The target is the auto-transporter adhesin head GIN domain-containing protein from Clostridium.

Target sequence: MKKIFTILSALLLLSFSMNNLTVNARTLNIQLSEGIYNIRDLKLMENTTYNIQNTSAGINLMIRMDGQQEVMESHRLLENSPKYNIGPLKYVDRIVILGPGTVTITE

Starting binder sequence: DNFELDVKELKTMEDAEKAAEKFKGADVDKVRSFIISQIEDQLKNKPDSPERRRAIILLIAILLMVIAINQ

The two are predicted to dock like this:
Amino acid sequence: MKKIFTILSALLLLSFSMNNLTVNARTLNIQLSEGIYNIRDLKLMENTTYNIQNTSAGINLMIRMDGQQEVMESHRLLENSPKYNIGPLKYVDRIVILGPGTVTITE
Amino acid sequence: DNFELDVKELKTMEDAEKAAEKFKGADVDKVRSFIISQIEDQLKNKPDSPERRRAIILLIAILLMVIAINQ
Repeated sequence: MKKIFTILSALLLLSFSMNNLTVNARTLNIQLSEGIYNIRDLKLMENTTYNIQNTSAGINLMIRMDGQQEVMESHRLLENSPKYNIGPLKYVDRIVILGPGTVTITE
Repeated sequence: DNFELDVKELKTMEDAEKAAEKFKGADVDKVRSFIISQIEDQLKNKPDSPERRRAIILLIAILLMVIAINQ
């Protein structure tokens, strides 16, 4: 029954396409206060670039360090800052947020 | 307030603990601003090195300890 295999294959592809649409419709929005963060705990993806901004009052410093504690990048985020590109990330990296406000990571 | 910290002499976590104790009772917001300025000085004025990495980590540790002490 080659027709049944073709129908099952088409349904599998359609299911995959619908899952991709759902993922594309979701908006990543992660809010971080002062702390040290693991990339996996934030559910961020390795080898991916994101945006960071300060959406609050106050000044925050963002630092990304690698597994050898080398500073890979840093951003001084003024009150209501523009978005800055961060990454591409590695799972060994840590994101450090210092300051009284809340920063936001988006895609 | 004028905070003093000899960042060059920060070499161990024990040094960071002693520094944090000196900030006990200080205004946390002022300590935070001071520590951030020291970190930014390291980033702006020093090349990457094991010493700079150590200094930045110990400065972060000091701030987090001061926050914990004042809770």

All structures and binding effects described here are computed predictions, not measurements.

A variant carries R to L at position 53 and I to M at position 57, in the binder's third helix. Both original residues touch target Q69, and R53 forms a salt bridge with target E70. Is this an improvement over the starting design?

Prediction: No, it's a step backward. No reliable binding pose emerges. Losing the salt bridge may contribute, but the mutations cannot be judged separately.

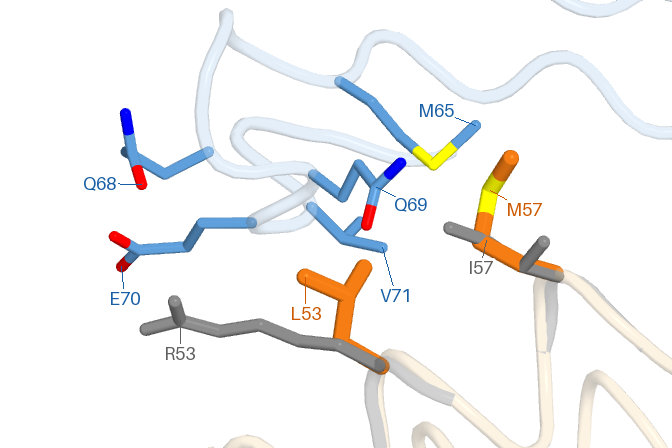
R to L at position 53 and I to M at position 57, overlaid on the earlier pose near target Q69 and E70, with old side chains gray, new ones orange and target residues blue. Dashes in these pictures mark polar contacts in a single prediction; a bond that most other predictions lack is treated as absent in the text.

Binder I57 rests against target Q69. Does I to V at position 57, on its own, gain or lose affinity?

Prediction: It gains affinity, and the variant becomes the incumbent, the design to beat. Valine still touches Q69, so the contacts do not explain the gain; the smaller side chain may simply fit more easily.

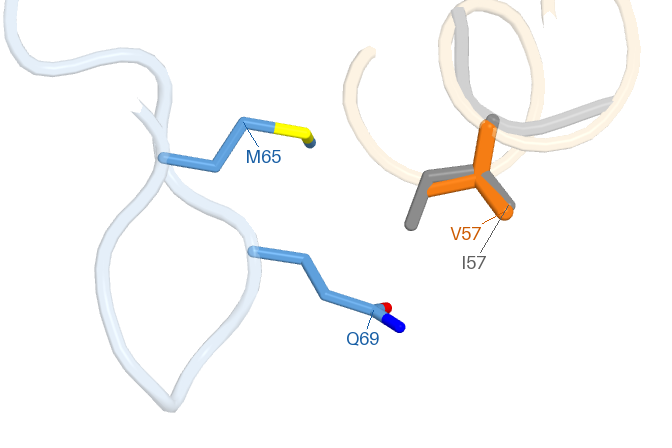
I to V at position 57, beside target M65 and Q69.

In the second helix, binder R32 pairs with target E34 and lies against G99 and P100. Statement: R to E at position 32 would impair recognition of the target. True?

Prediction: True, recognition would be severely impaired. The binder has no dependable pose, probably because a salt bridge gives way to repulsion between acidic side chains.

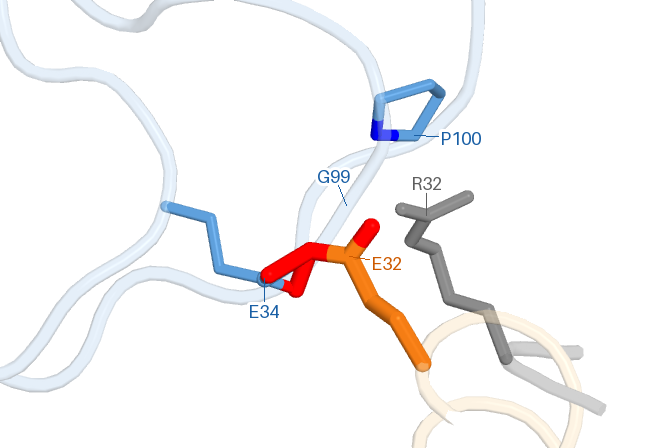
R to E at position 32, with target E34, G99 and P100.

In the incumbent, R53 pairs with target E70 and hydrogen-bonds to the Q68 backbone, while binder I60, on the same helix, touches target V96 and L98. What do R to K at position 53 and I to Q at position 60 do to affinity?

Prediction: They reduce it sharply, and the pose is uncertain. Lysine keeps the charge but may miss arginine's hydrogen bonds, while polar glutamine may suit the hydrophobic patch poorly.

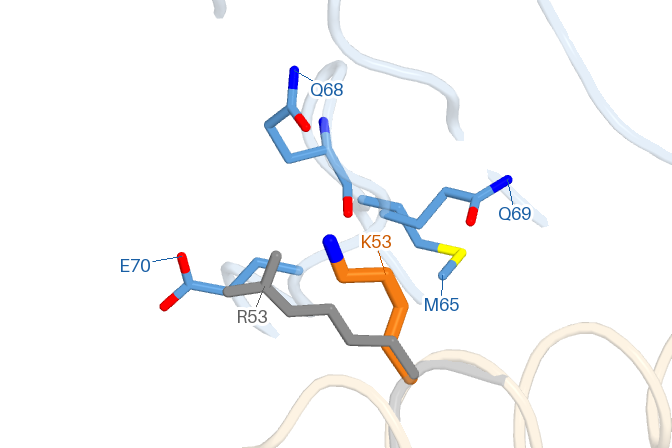
R to K at position 53, overlaid on the earlier pose near target Q68, Q69 and E70.

Judge E to W at position 40 with R to L at position 53. Binder E40, in the second helix, touches target L61 and pairs with R76, while binder R53 pairs with target E70. Does binding drop?

Prediction: Yes, it drops steeply, with no trustworthy pose. Replacing the charged partners of R76 and E70 with hydrophobic residues is a plausible cause.

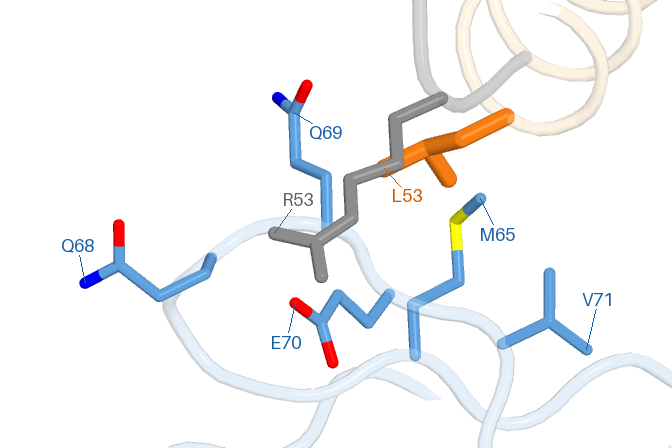
R to L at position 53, near target Q68, Q69 and E70.

Binder S37, in the second helix, makes no lasting contact with the target. Is S to E at position 37 an improvement over the incumbent?

Prediction: No, it's on par, and serine stays. Glutamate finds no steady partner either, which probably explains the tolerance. Binder R53 loses its hydrogen bond to the target Q68 backbone at no evident cost.

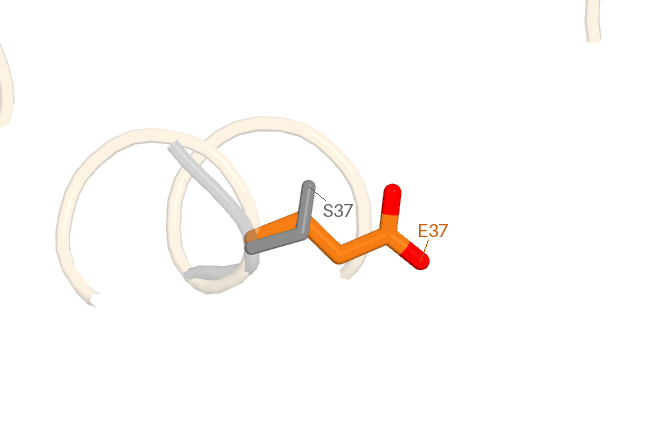
S to E at position 37, with no target residue close enough to draw.

Consider R to H at position 32, replacing the arginine that meets target E34, G99 and P100. Does this variant gain or lose affinity?

Prediction: It loses a great deal of affinity and cannot be placed reliably. Histidine is shorter and mostly uncharged at neutral pH, so it likely cannot sustain the salt bridge.

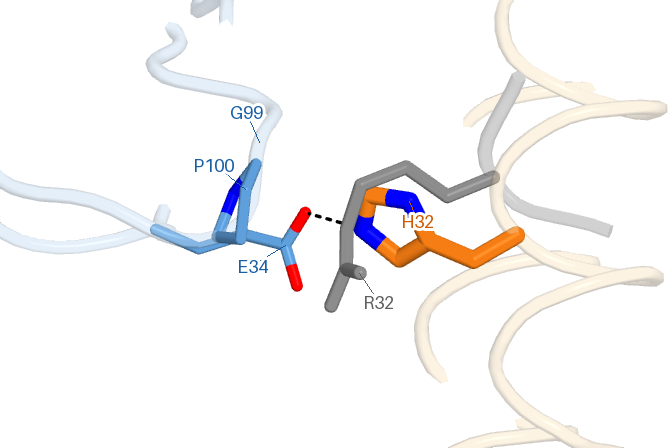
R to H at position 32, with target E34, G99 and P100.

Binder R32 pairs with target E34, whereas binder I56, in the third helix, only grazes target M65 and V71. Statement: R to L at position 32 with I to W at position 56 would impair recognition. True?

Prediction: True, recognition would suffer badly, and no convincing pose appears. Loss of the positive charge fits the other results at position 32, although bulky tryptophan may add a clash.

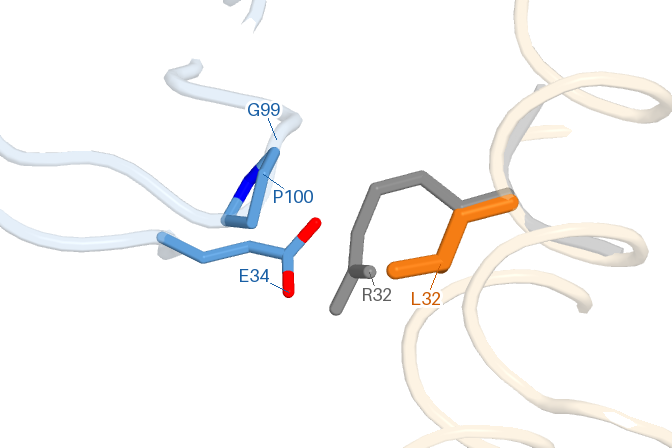
R to L at position 32, overlaid on the earlier pose near target E34, G99 and P100.

Binder V31, in the second helix, has no steady target partner, and binder I56 brushes target M65 and V71. What do V to A at position 31 and I to L at position 56 do to affinity?

Prediction: They reduce it. Alanine gains no partner, and leucine skims only V71. Binder D48 loses contact with target E70, and binder R53 its bond to the target Q68 backbone. Altered packing within the binder might be responsible.

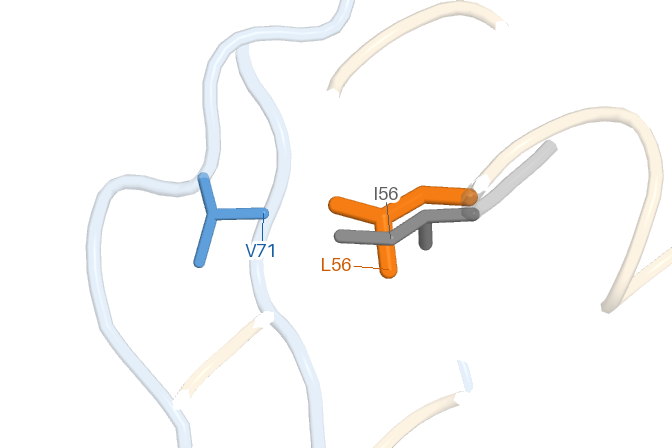
I to L at position 56 near target V71, with the old binder overlaid on the new pose.

Judge L to Y at position 64 with I to Y at position 67. Late in the third helix, binder L64 touches target I36, and binder I67 touches target E34. Does binding drop?

Prediction: No, it climbs substantially, making this the incumbent. Y67 lies against E34 and hydrogen-bonds to it, while Y64 only brushes target E34, G35 and I36. Binder R53 and I56 gain packing against target Q68 and M65, respectively; binder I60 and L63 lose it against target V96 and L98. The new hydrogen bond is a plausible benefit, but neither tyrosine is tested alone.

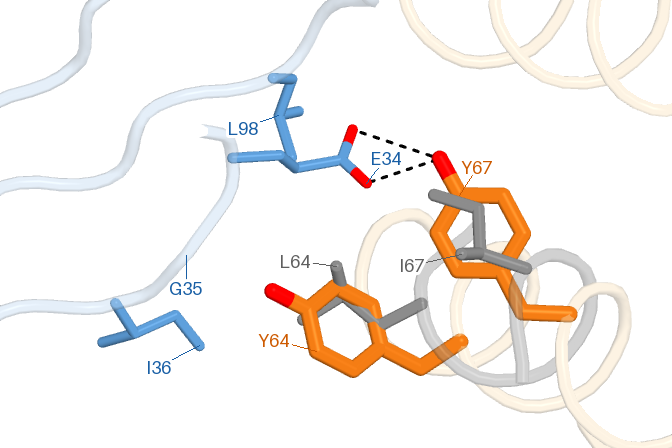
L to Y at position 64 and I to Y at position 67, with target E34, G35, I36 and L98.

Binder D48 sits in a loop against target E70, placing like charges close together. Is D to R at position 48 an improvement over the incumbent?

Prediction: No, it's a large step backward. Yet binder R48 and R52 form salt bridges with E70, and R48 hydrogen-bonds to the target V71 backbone. Meanwhile, binder R53 lets go of target Q68, and binder I56 shifts from target M65 to V71. These contacts do not readily explain so large a loss.

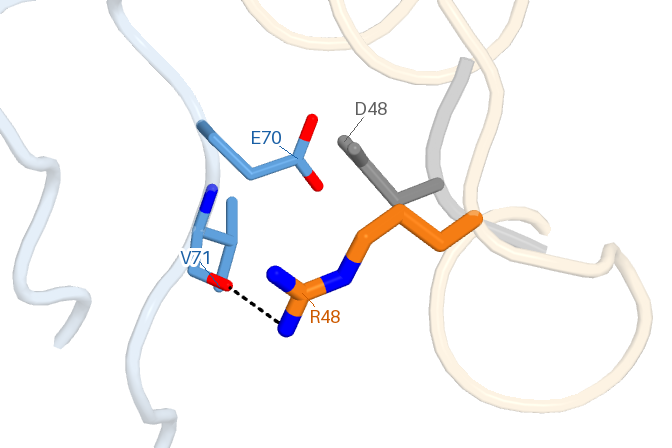
D to R at position 48, beside target E70 and V71.

In the second helix, binder I39 and E40 touch target L61, and E40 pairs with target R76. Does I to M at position 39 with E to R at position 40 gain or lose affinity?

Prediction: It loses affinity heavily, leaving no reliable pose. Arginine probably repels R76, though methionine could also disturb packing at L61.

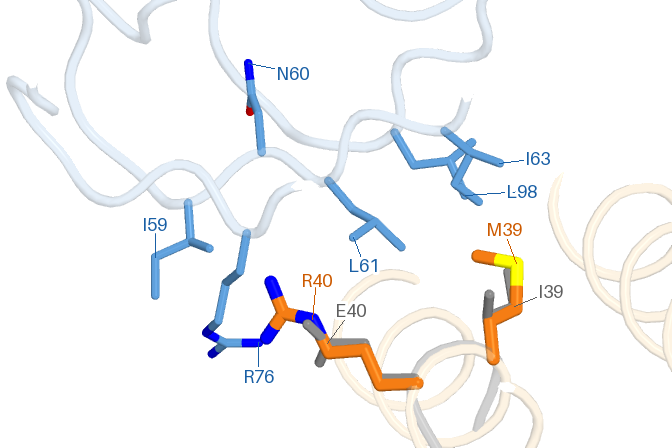
I to M at position 39 and E to R at position 40, overlaid on the earlier pose near target L61 and R76.

The incumbent has D48 beside target E70 and Y64 grazing target E34, G35 and I36. Statement: D to R at position 48 with Y to F at position 64 would impair recognition. True?

Prediction: Not true; recognition would improve, and both mutations enter the incumbent. F64 settles against target E34, I36 and L98, and the contact changes seen with R48 alone recur. Since R48 alone fares badly, phenylalanine makes the difference, perhaps because a ring without a hydroxyl sits better on this largely hydrophobic patch. Whether R48 helps alongside it is unknown.

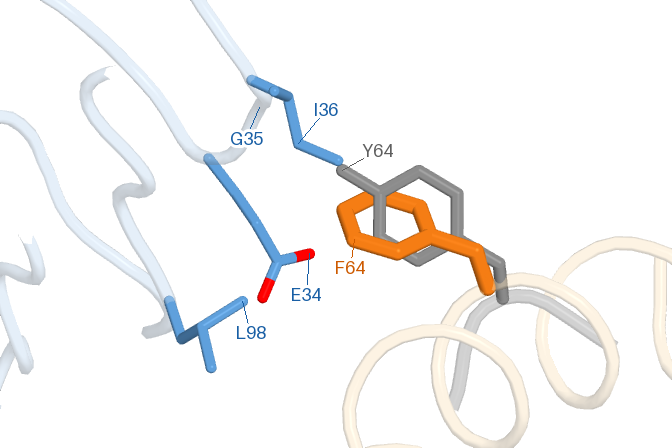
Y to F at position 64, with target E34, G35, I36 and L98.

The binder's own I36, in the second helix, rests on target L61 and L98, while binder E40 meets target L61 and R76. What do I to Y at position 36 and E to F at position 40 do to affinity?

Prediction: They reduce it greatly, and the binder's placement is uncertain. The rings may crowd L61, and phenylalanine cannot keep the salt bridge to R76.

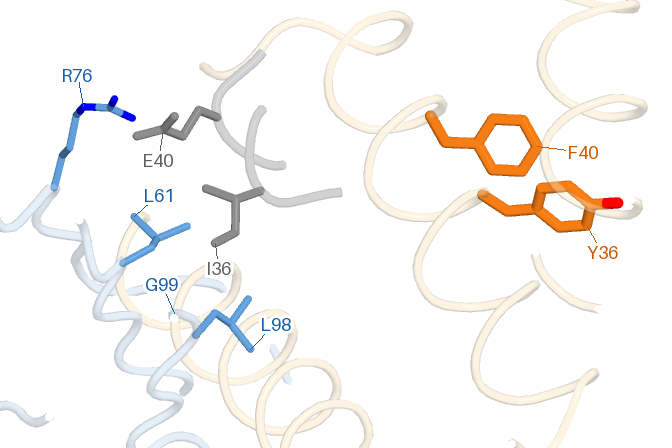
I to Y at position 36 and E to F at position 40, overlaid on the earlier pose near target L61, R76 and L98.

Judge R to Q at position 32 with F to L at position 64. Binder R32 meets target E34, G99 and P100, and binder F64 meets target E34, I36 and L98. Does binding drop?

Prediction: Yes, it drops sharply. Glutamine retains only G99, and leucine touches target L14 instead, suggesting a shifted pose. Losing the salt bridge and the ring's packing may both contribute.

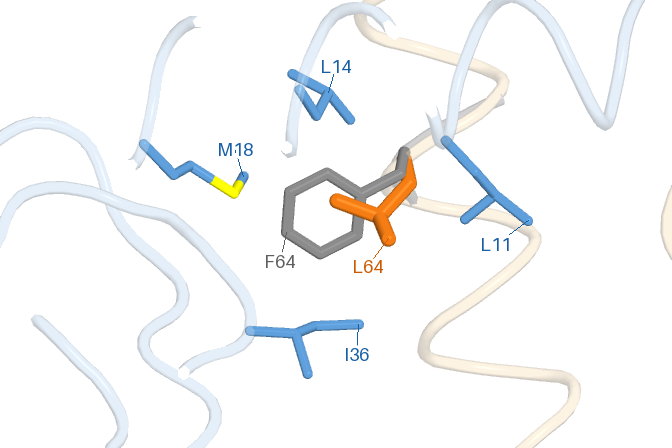
F to L at position 64 near target L11, L14, M18 and I36, with the old binder overlaid on the new pose.

In the incumbent, I56 lies against target V71. Is I to L at position 56, alone, an improvement?

Prediction: No, it's on par, so isoleucine stays. Leucine lightly touches target M65 and V71, and its similar size probably suffices. This hints that alanine at position 31 causes the earlier paired loss, though the surrounding sequence differs.

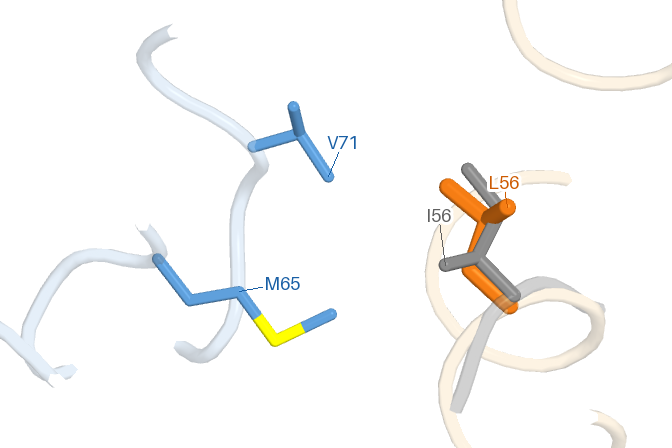
I to L at position 56, beside target M65 and V71.

Binder V57 touches target Q69. Does V to S at position 57 gain or lose affinity?

Prediction: Neither; affinity is about unchanged, and valine stays. Serine hydrogen-bonds to Q69, which may offset the lost packing.

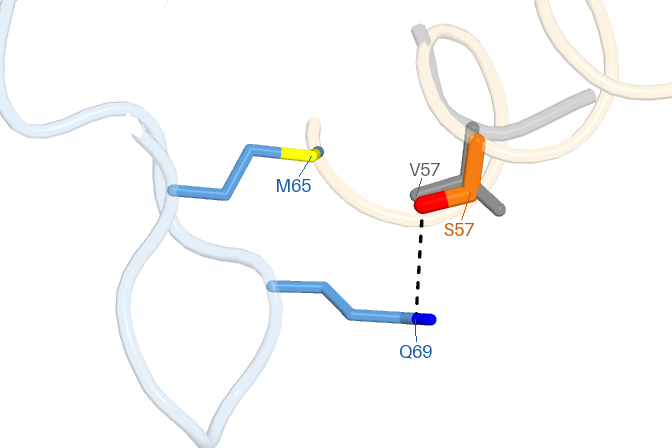
V to S at position 57, beside target M65 and Q69.

The best design overall carries R48, V57, F64 and Y67 and is predicted to bind far better than the start.

Final binder sequence: DNFELDVKELKTMEDAEKAAEKFKGADVDKVRSFIISQIEDQLKNKPRSPERRRAIVLLIAILFMVYAINQ

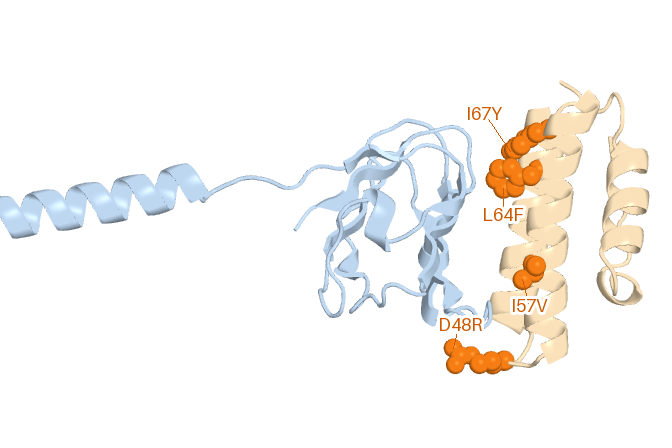
The final complex, with the target pale blue, the binder pale orange and side chains that differ from the start as orange spheres.

The predictions favor hydrophobic packing on the target's strands, flanked by complementary charges. The clearest requirement is arginine at binder position 32, facing target E34. Binder E40 and R53, facing target R76 and E70, also appear worth keeping, as do the isoleucines at binder positions 36, 39 and 60, although these are all changed only in paired mutations. Phenylalanine is favored at position 64, alongside a tyrosine at 67 that hydrogen-bonds to target E34. Position 57 suits a small residue such as valine or serine, and position 56 accepts isoleucine or leucine.

The predictions argue against removing the charges at positions 32, 40 and 53, or placing large rings together at 36 and 40. They also caution against trusting an added salt bridge by itself: arginine at position 48 is favored only in company with F64.